# Editing a minibinder against a gammaproteobacterial anhydrase

The target is an anhydrase from Gammaproteobacteria: MSRCIRSFNGKGPKVADSAYVDESAAVIGDVILKEDSSIWPQVSIRGDLLTITIGKGTNIQDCSTLHTTEYPKDSGQGFALSIGDYVTVGHGVVLHGCEIKNNCLIGMGSIILDGAVVEPWVFLGAGSLVPPVKVLESGYMYLGSPVKKIRPVSEHERQIIRENAEHYIKFKNRYKAQI

The starting binder is: RLEERQKMVKEAAKKYEKLHKEHGDTPKDMQIVYMQDMPDYINFYLLGRKTEAMYILKVKDGKPIKATKVPN

The predicted pose of the binder on its target:
């Protein structure tokens, strides 16, 4: 029984058997971690307002912070946090009340705010700021604070996105195998 | 620390400078867009702002050991 994975207000995290959660992470409340997802050291996922969902094969790297907005209090309304499948969330990323679709790479130090939507196959470069309710078009590279569209993601870069997510699945299996 | 990371980036820029003659971007054109932290090394993914090409700089033990251009 780990203090890093705990309930709040009668709701506890639903963690798939194949998912990995580092002992130094905090995963609290209404959080869903799907198959092969991985939560790396000192990540904070706080599902004490609206639901946080993390898709199959997604990795949330060290020191990232995931939270939501609920307004009015106790209404069930606001901005939940949804992350799709095979997404890479780099070190020290802040995700707040946003939606990230499948096969994205979120560069370290980025901030993605309430109501933003990152469509599939987006490469978001390190240190980017995605303003509230901004929609990032599928298949493009974005960079900057605030973000600007740079160019389409190439086929080789799509392969890099896929391989990085797959690498983290293998990597978390090595962590899980240690006794 | 910060100083060690800054020094590593500067050394990486110098190593890539030797390759830029083949690819059109100079070290000042490079921007780190992703860092892949591996058990034995770090891959820095760099966007060349002139060519918009992606480059990978592999760093081991604080030293750049390989620099390549990602194919289109």
């Amino acid at each position: 029984m780990s203090r890093c994975i705990r309930s709040f207000n009668g709701k506890g995290p639903k963690v798939a058997d194949s998912a990995y959660v580092d002992e130094s992470a905090a995963v609290i409340g209404d959080v869903i971690l799907k198959e092969d997802s991985s939560i790396w050291p000192q990540v904070s996922i706080r599902g004490d307002l609206l639901t946080i969902t993390i898709g199959k094969g997604t990795n949330i790297q060290d020191c990232s912070t995931l939270h939501t907005t609920e307004y009015p209090k106790d209404s069930g309304q606001g901005f939940a946090l949804s992350i799709g499948d095979y997404v890479t969330v780099g070190h020290g990323v802040v995700l707040h009340g946003c939606e990230i679709k499948n096969n994205c790479l979120i560069g370290m130090g980025s901030i993605i705010l309430d109501g933003a939507v990152v469509e599939p196959w987006v490469f978001l470069g390190a240190g980017s700021l995605v303003p509230p309710v901004k929609v990032l078009e599928s298949g493009y590279m974005y960079l900057g604070s605030p973000v600007k569209k740079i160019r389409p993601v190439s086929e080789h870069e799509r392969q890099i996105i896929r391989e990085n997510a797959e690498h983290y699945i293998k990597f978390k299996n090595r962590y899980k195998a240690q006794i | 620390r910060l100083e060690e990371r800054q020094k590593m980036v500067k050394e990486a820029a110098k190593k890539y400078e030797k390759l830029h003659k083949e690819h059109g971007d100079t070290p000042k054109d490079m921007q780190i867009v992703y860092m892949q932290d591996m058990p034995d090394y770090i891959n820095f993914y760099l966007l060349g702002r002139k060519t918009e090409a992606m480059y990978i700089l592999k760093v081991k033990d604080g030293k750049p050991i390989k620099a390549t251009k990602v194919p289109n």

All structures and binding outcomes here are computed predictions, not measurements.

Variant 1. R49K+E52K+A53K in the binder is expected to raise affinity for the target. On the third strand, K52 keeps its backbone hydrogen bond to target R151 and now rests against I150, while positions 49 and 53 let go of L143 and R151. Removing a negative charge near R151 may help, but no edit is tested alone. All three are carried forward.

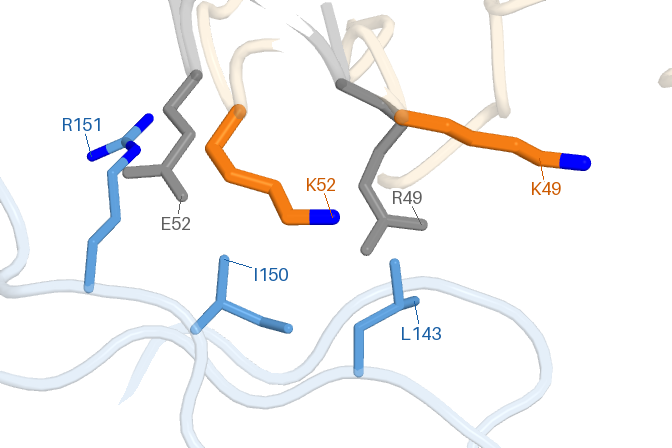
E52K and R49K near target L143, I150 and R151, with old side chains gray, new ones orange and target residues blue. Here and below, any dashes link polar atoms that lie close in one sampled model; only those that persist from model to model count as bonds in the text.

Variant 2. With R5K+K28E, predicted binding improves on the best design so far. In the first helix, K5 settles against target M108, which the arginine only grazed. Loop position 28 stays off the target. The closer fit is a plausible cause, though the charge reversal could also contribute. Both edits are kept.

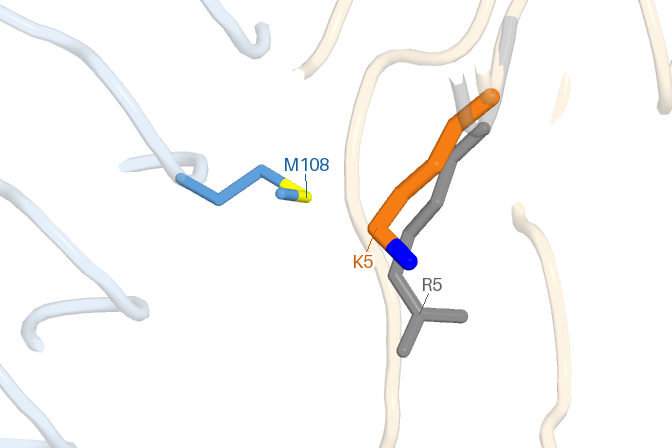
R5K beside target M108.

Variant 3. If the binder takes Q31F+V33A+M38F, the complex is predicted to form much less readily. All three lie on the first strand. A33 retains the backbone hydrogen bond to target A126 but loses valine's contacts with F123, G125 and L143. F31 lies against L143 and F38 against H167, which apparently cannot make up for uncovering that hydrophobic patch. The edits are dropped.

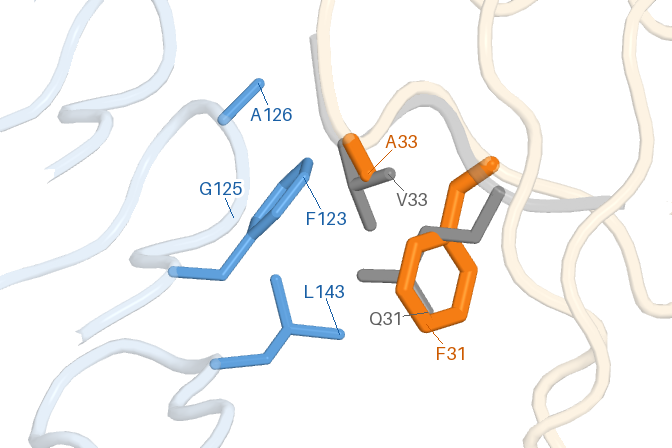
V33A and Q31F with target F123, G125, A126 and L143.

Variant 4. K5M+Q36L+K52R is expected to lower affinity, and is discarded. L36 touches target N164 and Y168, but leucine cannot make glutamine's hydrogen bond to N164. The binder's helix also loosens: M5 only brushes M108, and L2 leaves M108 and A126. R52 reproduces the lysine's contacts, so the other two edits are likelier causes.

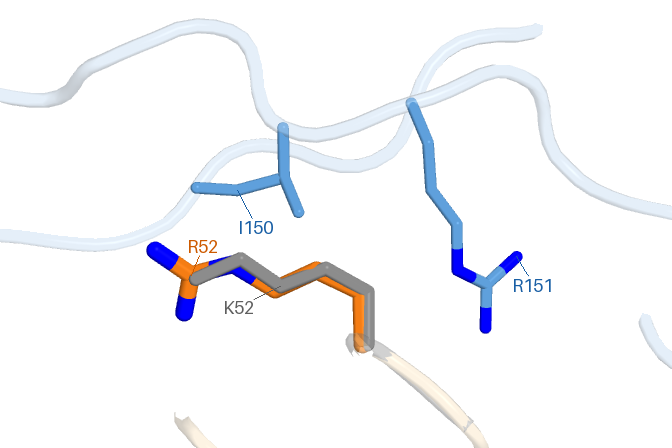
K52R beside target I150 and R151.

Variant 5. For V33I+M38F+V70K, predicted binding deteriorates sharply, and the variant is set aside. The model cannot place it reliably, so its contacts are unknown. Isoleucine might crowd valine's site at target F123, G125 and L143, phenylalanine may fit poorly at H167, and lysine brings charge toward hydrophobic I160.

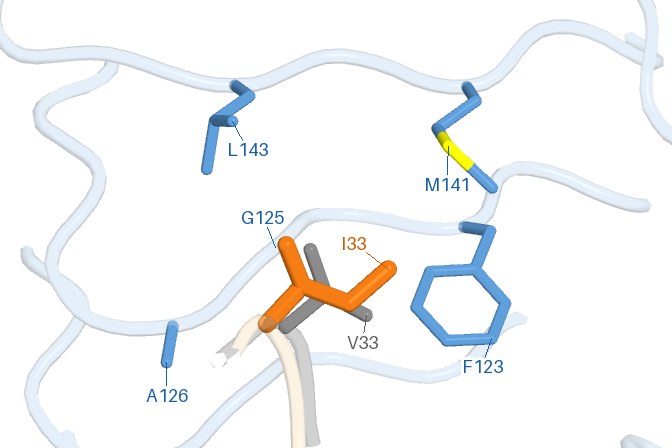
V33I with target F123, G125, A126, M141 and L143.

Variant 6. With I32T+Y34F, the complex should form less readily according to the model, so neither edit stays. F34 still meets target L105, F123 and N164, but gives up T88 and the hydrogen bonds to Q61 and N164. Position 32 remains at the fringe of A126, and binder L2 loses its contacts. The likely lesson is that tyrosine's hydroxyl matters alongside its ring.

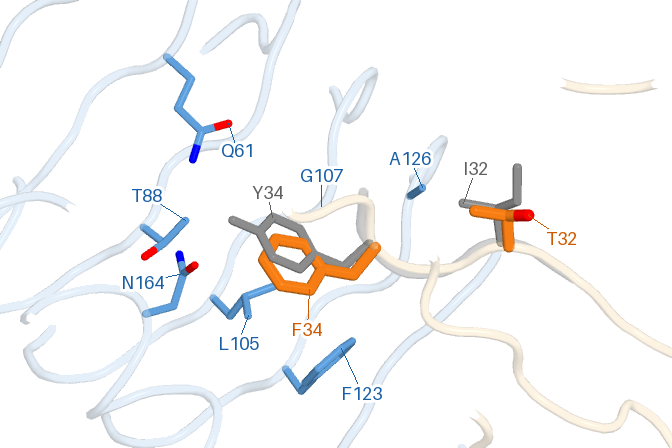
Y34F and I32T with target residues including Q61, T88, L105, F123 and N164.

Variant 7. V70A+P71N, in the binder's tail, is expected to lower affinity greatly and is dropped. Alanine no longer reaches target I160, and N71 replaces proline's packing against H156 with a backbone hydrogen bond. Farther away, binder D37 gains a hydrogen bond to H91, but Y34 loses its bond to Q61 and P39 leaves F171. The tail's nonpolar contacts may help seat the whole binder.

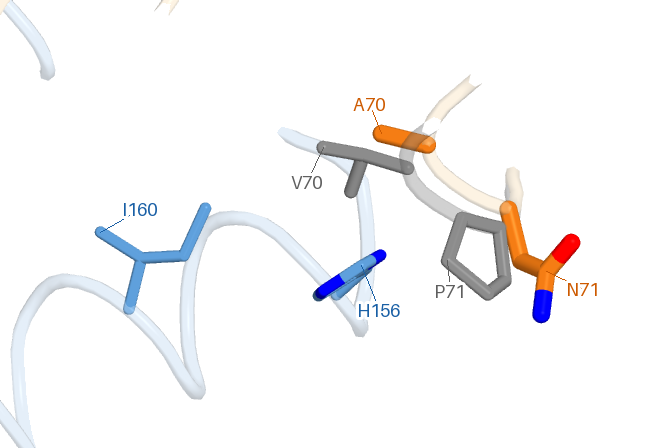
V70A and P71N beside target H156 and I160.

Variant 8. Under D37V+M54F, predicted binding falls far below the best design so far, which stands. On the third strand, F54 keeps methionine's contacts with target F123 and E157 and adds M141. V37 loses a faint contact with H91, and binder L2 leaves M108. These small shifts do not explain so large a decline.

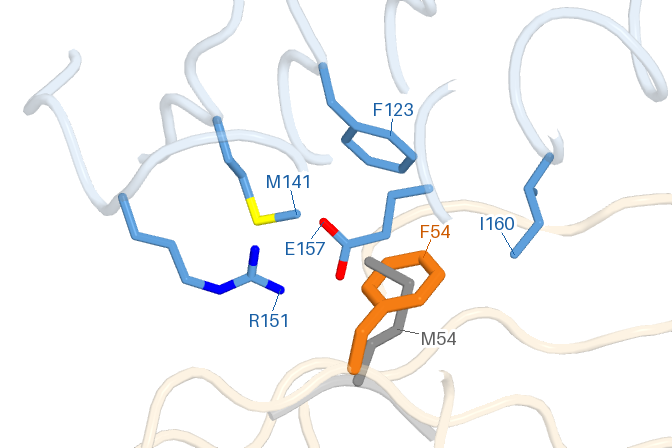
M54F among target F123, M141, R151, E157 and I160.

Variant 9. If the binder takes Q31G+M54L+V70N, the complex is predicted to form far less readily, with no dependable binding arrangement to inspect. Glycine may destabilize the first strand, branched leucine may fit target F123 and E157 less well than methionine, and asparagine is a polar partner for I160. None is kept.

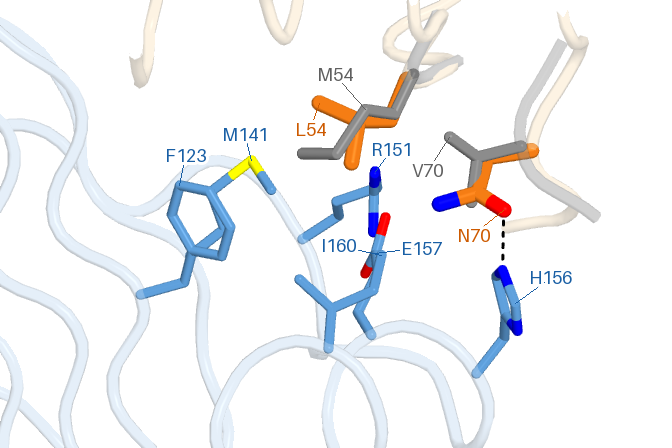
M54L and V70N with target residues including F123, E157 and I160.

Variant 10. L2S+M38T is expected to lower affinity and is not retained. At the start of the binder's helix, small, polar serine loses leucine's hold on target M108 and A126. T38 still lies against H167. The lost hydrophobic contact is the more visible explanation, although threonine may share the blame.

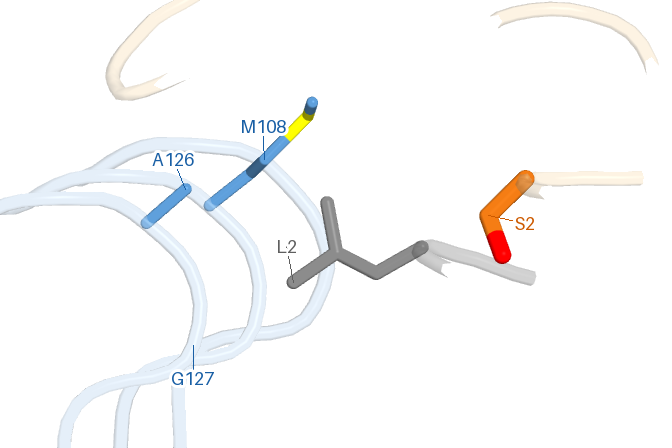
L2S near target M108, A126 and G127.

Variant 11. With Y34E+P71K, predicted binding deteriorates greatly, and both edits are dropped. E34 touches target L105 and hydrogen-bonds to the backbone of M108, but abandons Q61, T88, F123 and N164. K71 stays against H156 and adds a backbone hydrogen bond to S154, while binder L2 and V33 lose contacts. A carboxylate is probably a poor replacement for a ring in this partly hydrophobic site.

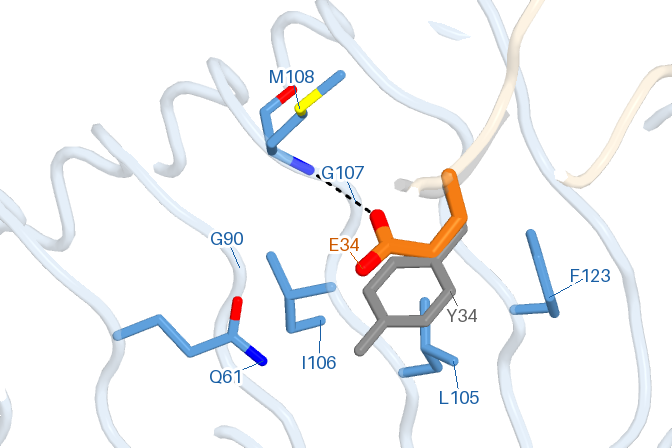
Y34E with target residues including Q61, L105, M108 and F123.

Variant 12. Given K5H+D37G, the complex is modelled as forming much less readily, so the best design so far remains. H5 loses target M108, and G37 loses aspartate's light touch on H91 and Y168. That seems little for such a large effect; glycine may also make the first strand too flexible.

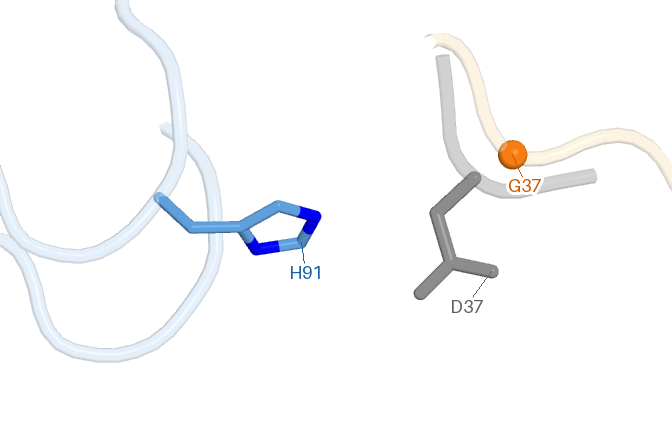
D37G near target H91.

Variant 13. L2K+M38I+L47K is expected to lower affinity drastically and is discarded. No trustworthy placement emerges. The lysines put charge where leucines covered target M108, A126 and M141, which probably suits those nonpolar surfaces badly. The effect of isoleucine at the H167 contact cannot be separated out.

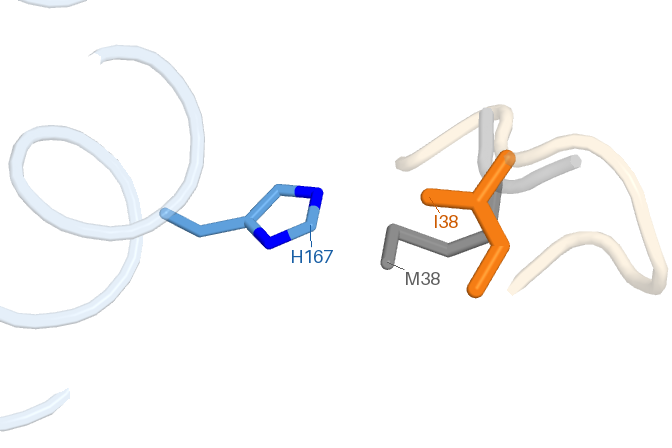
M38I beside target H167, with the variant laid onto the earlier design's pose.

Variant 14. With Y45L+V70M, predicted binding persists about unchanged. On the second strand, L45 keeps target I160 and adds F123, while M70 spans I160 and H156. Elsewhere, binder M54 trades F123 for M141, D37 hydrogen-bonds to H91, and P39 leaves F171. The surface around I160 seems to accept different hydrophobic partners, but without a gain the edits are not adopted.

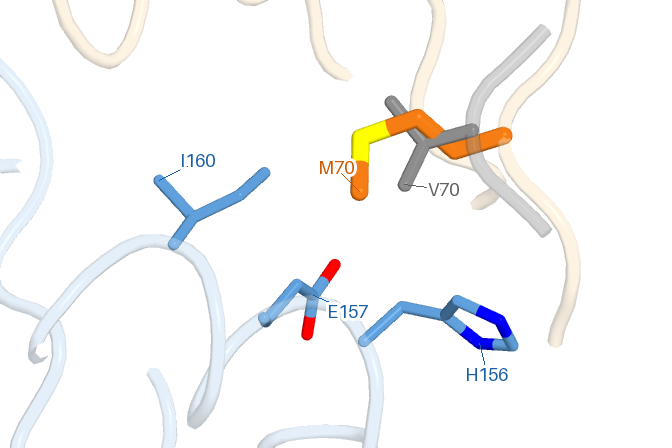
V70M beside target H156, E157 and I160.

Variant 15. If the binder takes R1S+N72D, the complex is predicted to form more readily. Position 1 stays clear of the target, and D72 only skims S154, where asparagine also brushed H156. The contacts do not explain the gain, though both terminal edits make the binder more negative. Both are carried forward.

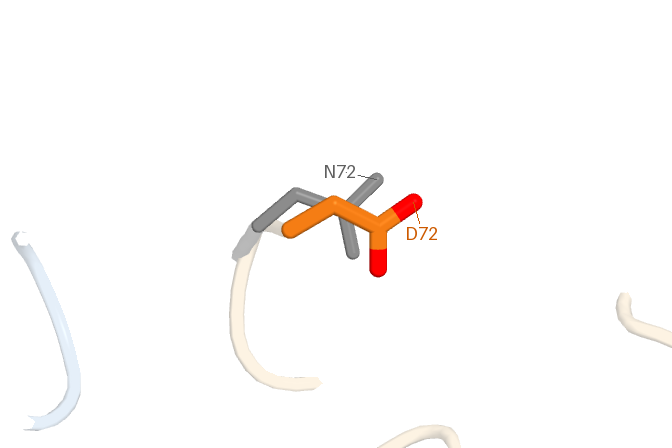
N72D, with no target residue close enough to be drawn.

Variant 16. A12D+K21E+Y41H is expected to lower affinity greatly and is dropped. None of these positions holds a target contact before or after. Yet binder L2 leaves target M108, Y34 leaves F123 and P39 leaves F171, while D37 gains a hydrogen bond to H91. The effect is presumably indirect, perhaps because aspartate in the first helix or histidine on the second strand disturbs the fold.

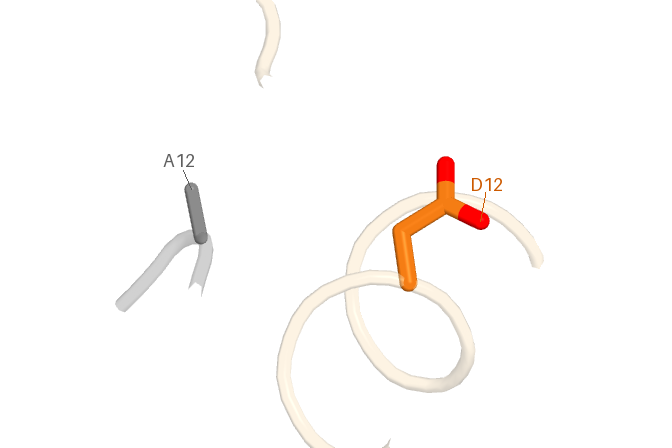
A12D, with the old binder laid onto the new pose and no target residue close enough to be drawn.

The best design overall is variant 15, which carries R1S+R5K+K28E+R49K+E52K+A53K+N72D and is predicted, with a confidently modelled interface, to bind far better than the start: SLEEKQKMVKEAAKKYEKLHKEHGDTPEDMQIVYMQDMPDYINFYLLGKKTKKMYILKVKDGKPIKATKVPD

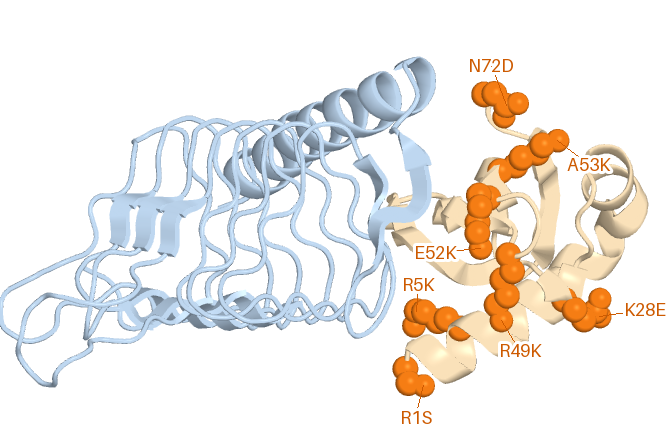
The final complex, with the target pale blue, the binder pale orange and side chains that differ from the start as orange spheres.

The predictions favor a binder that keeps its first strand intact. Valine at 33 covers target F123, G125 and L143 while its backbone bonds to A126. Tyrosine at 34 supplies a ring for L105 and F123 and hydrogen bonds to Q61 and N164. Q36 also bonds to N164, and M38 and P39 lie against H167 and F171.

Around this strand, the predictions favor nonpolar cover: binder L2, M35 and the long side chain of K5 at target M108, L47 at M141, M54 at F123, and P71 at H156. Positions 45 and 70 appear to need sizeable hydrophobic side chains against I160, and lysine suits position 52, beside I150 and R151.

They disfavor shrinking these hydrophobic contacts or making them polar or charged, removing the hydroxyl at 34, and putting glycine in the first strand. Even positions away from the target call for care. Because every variant combines edits, these preferences for individual residues remain inferences.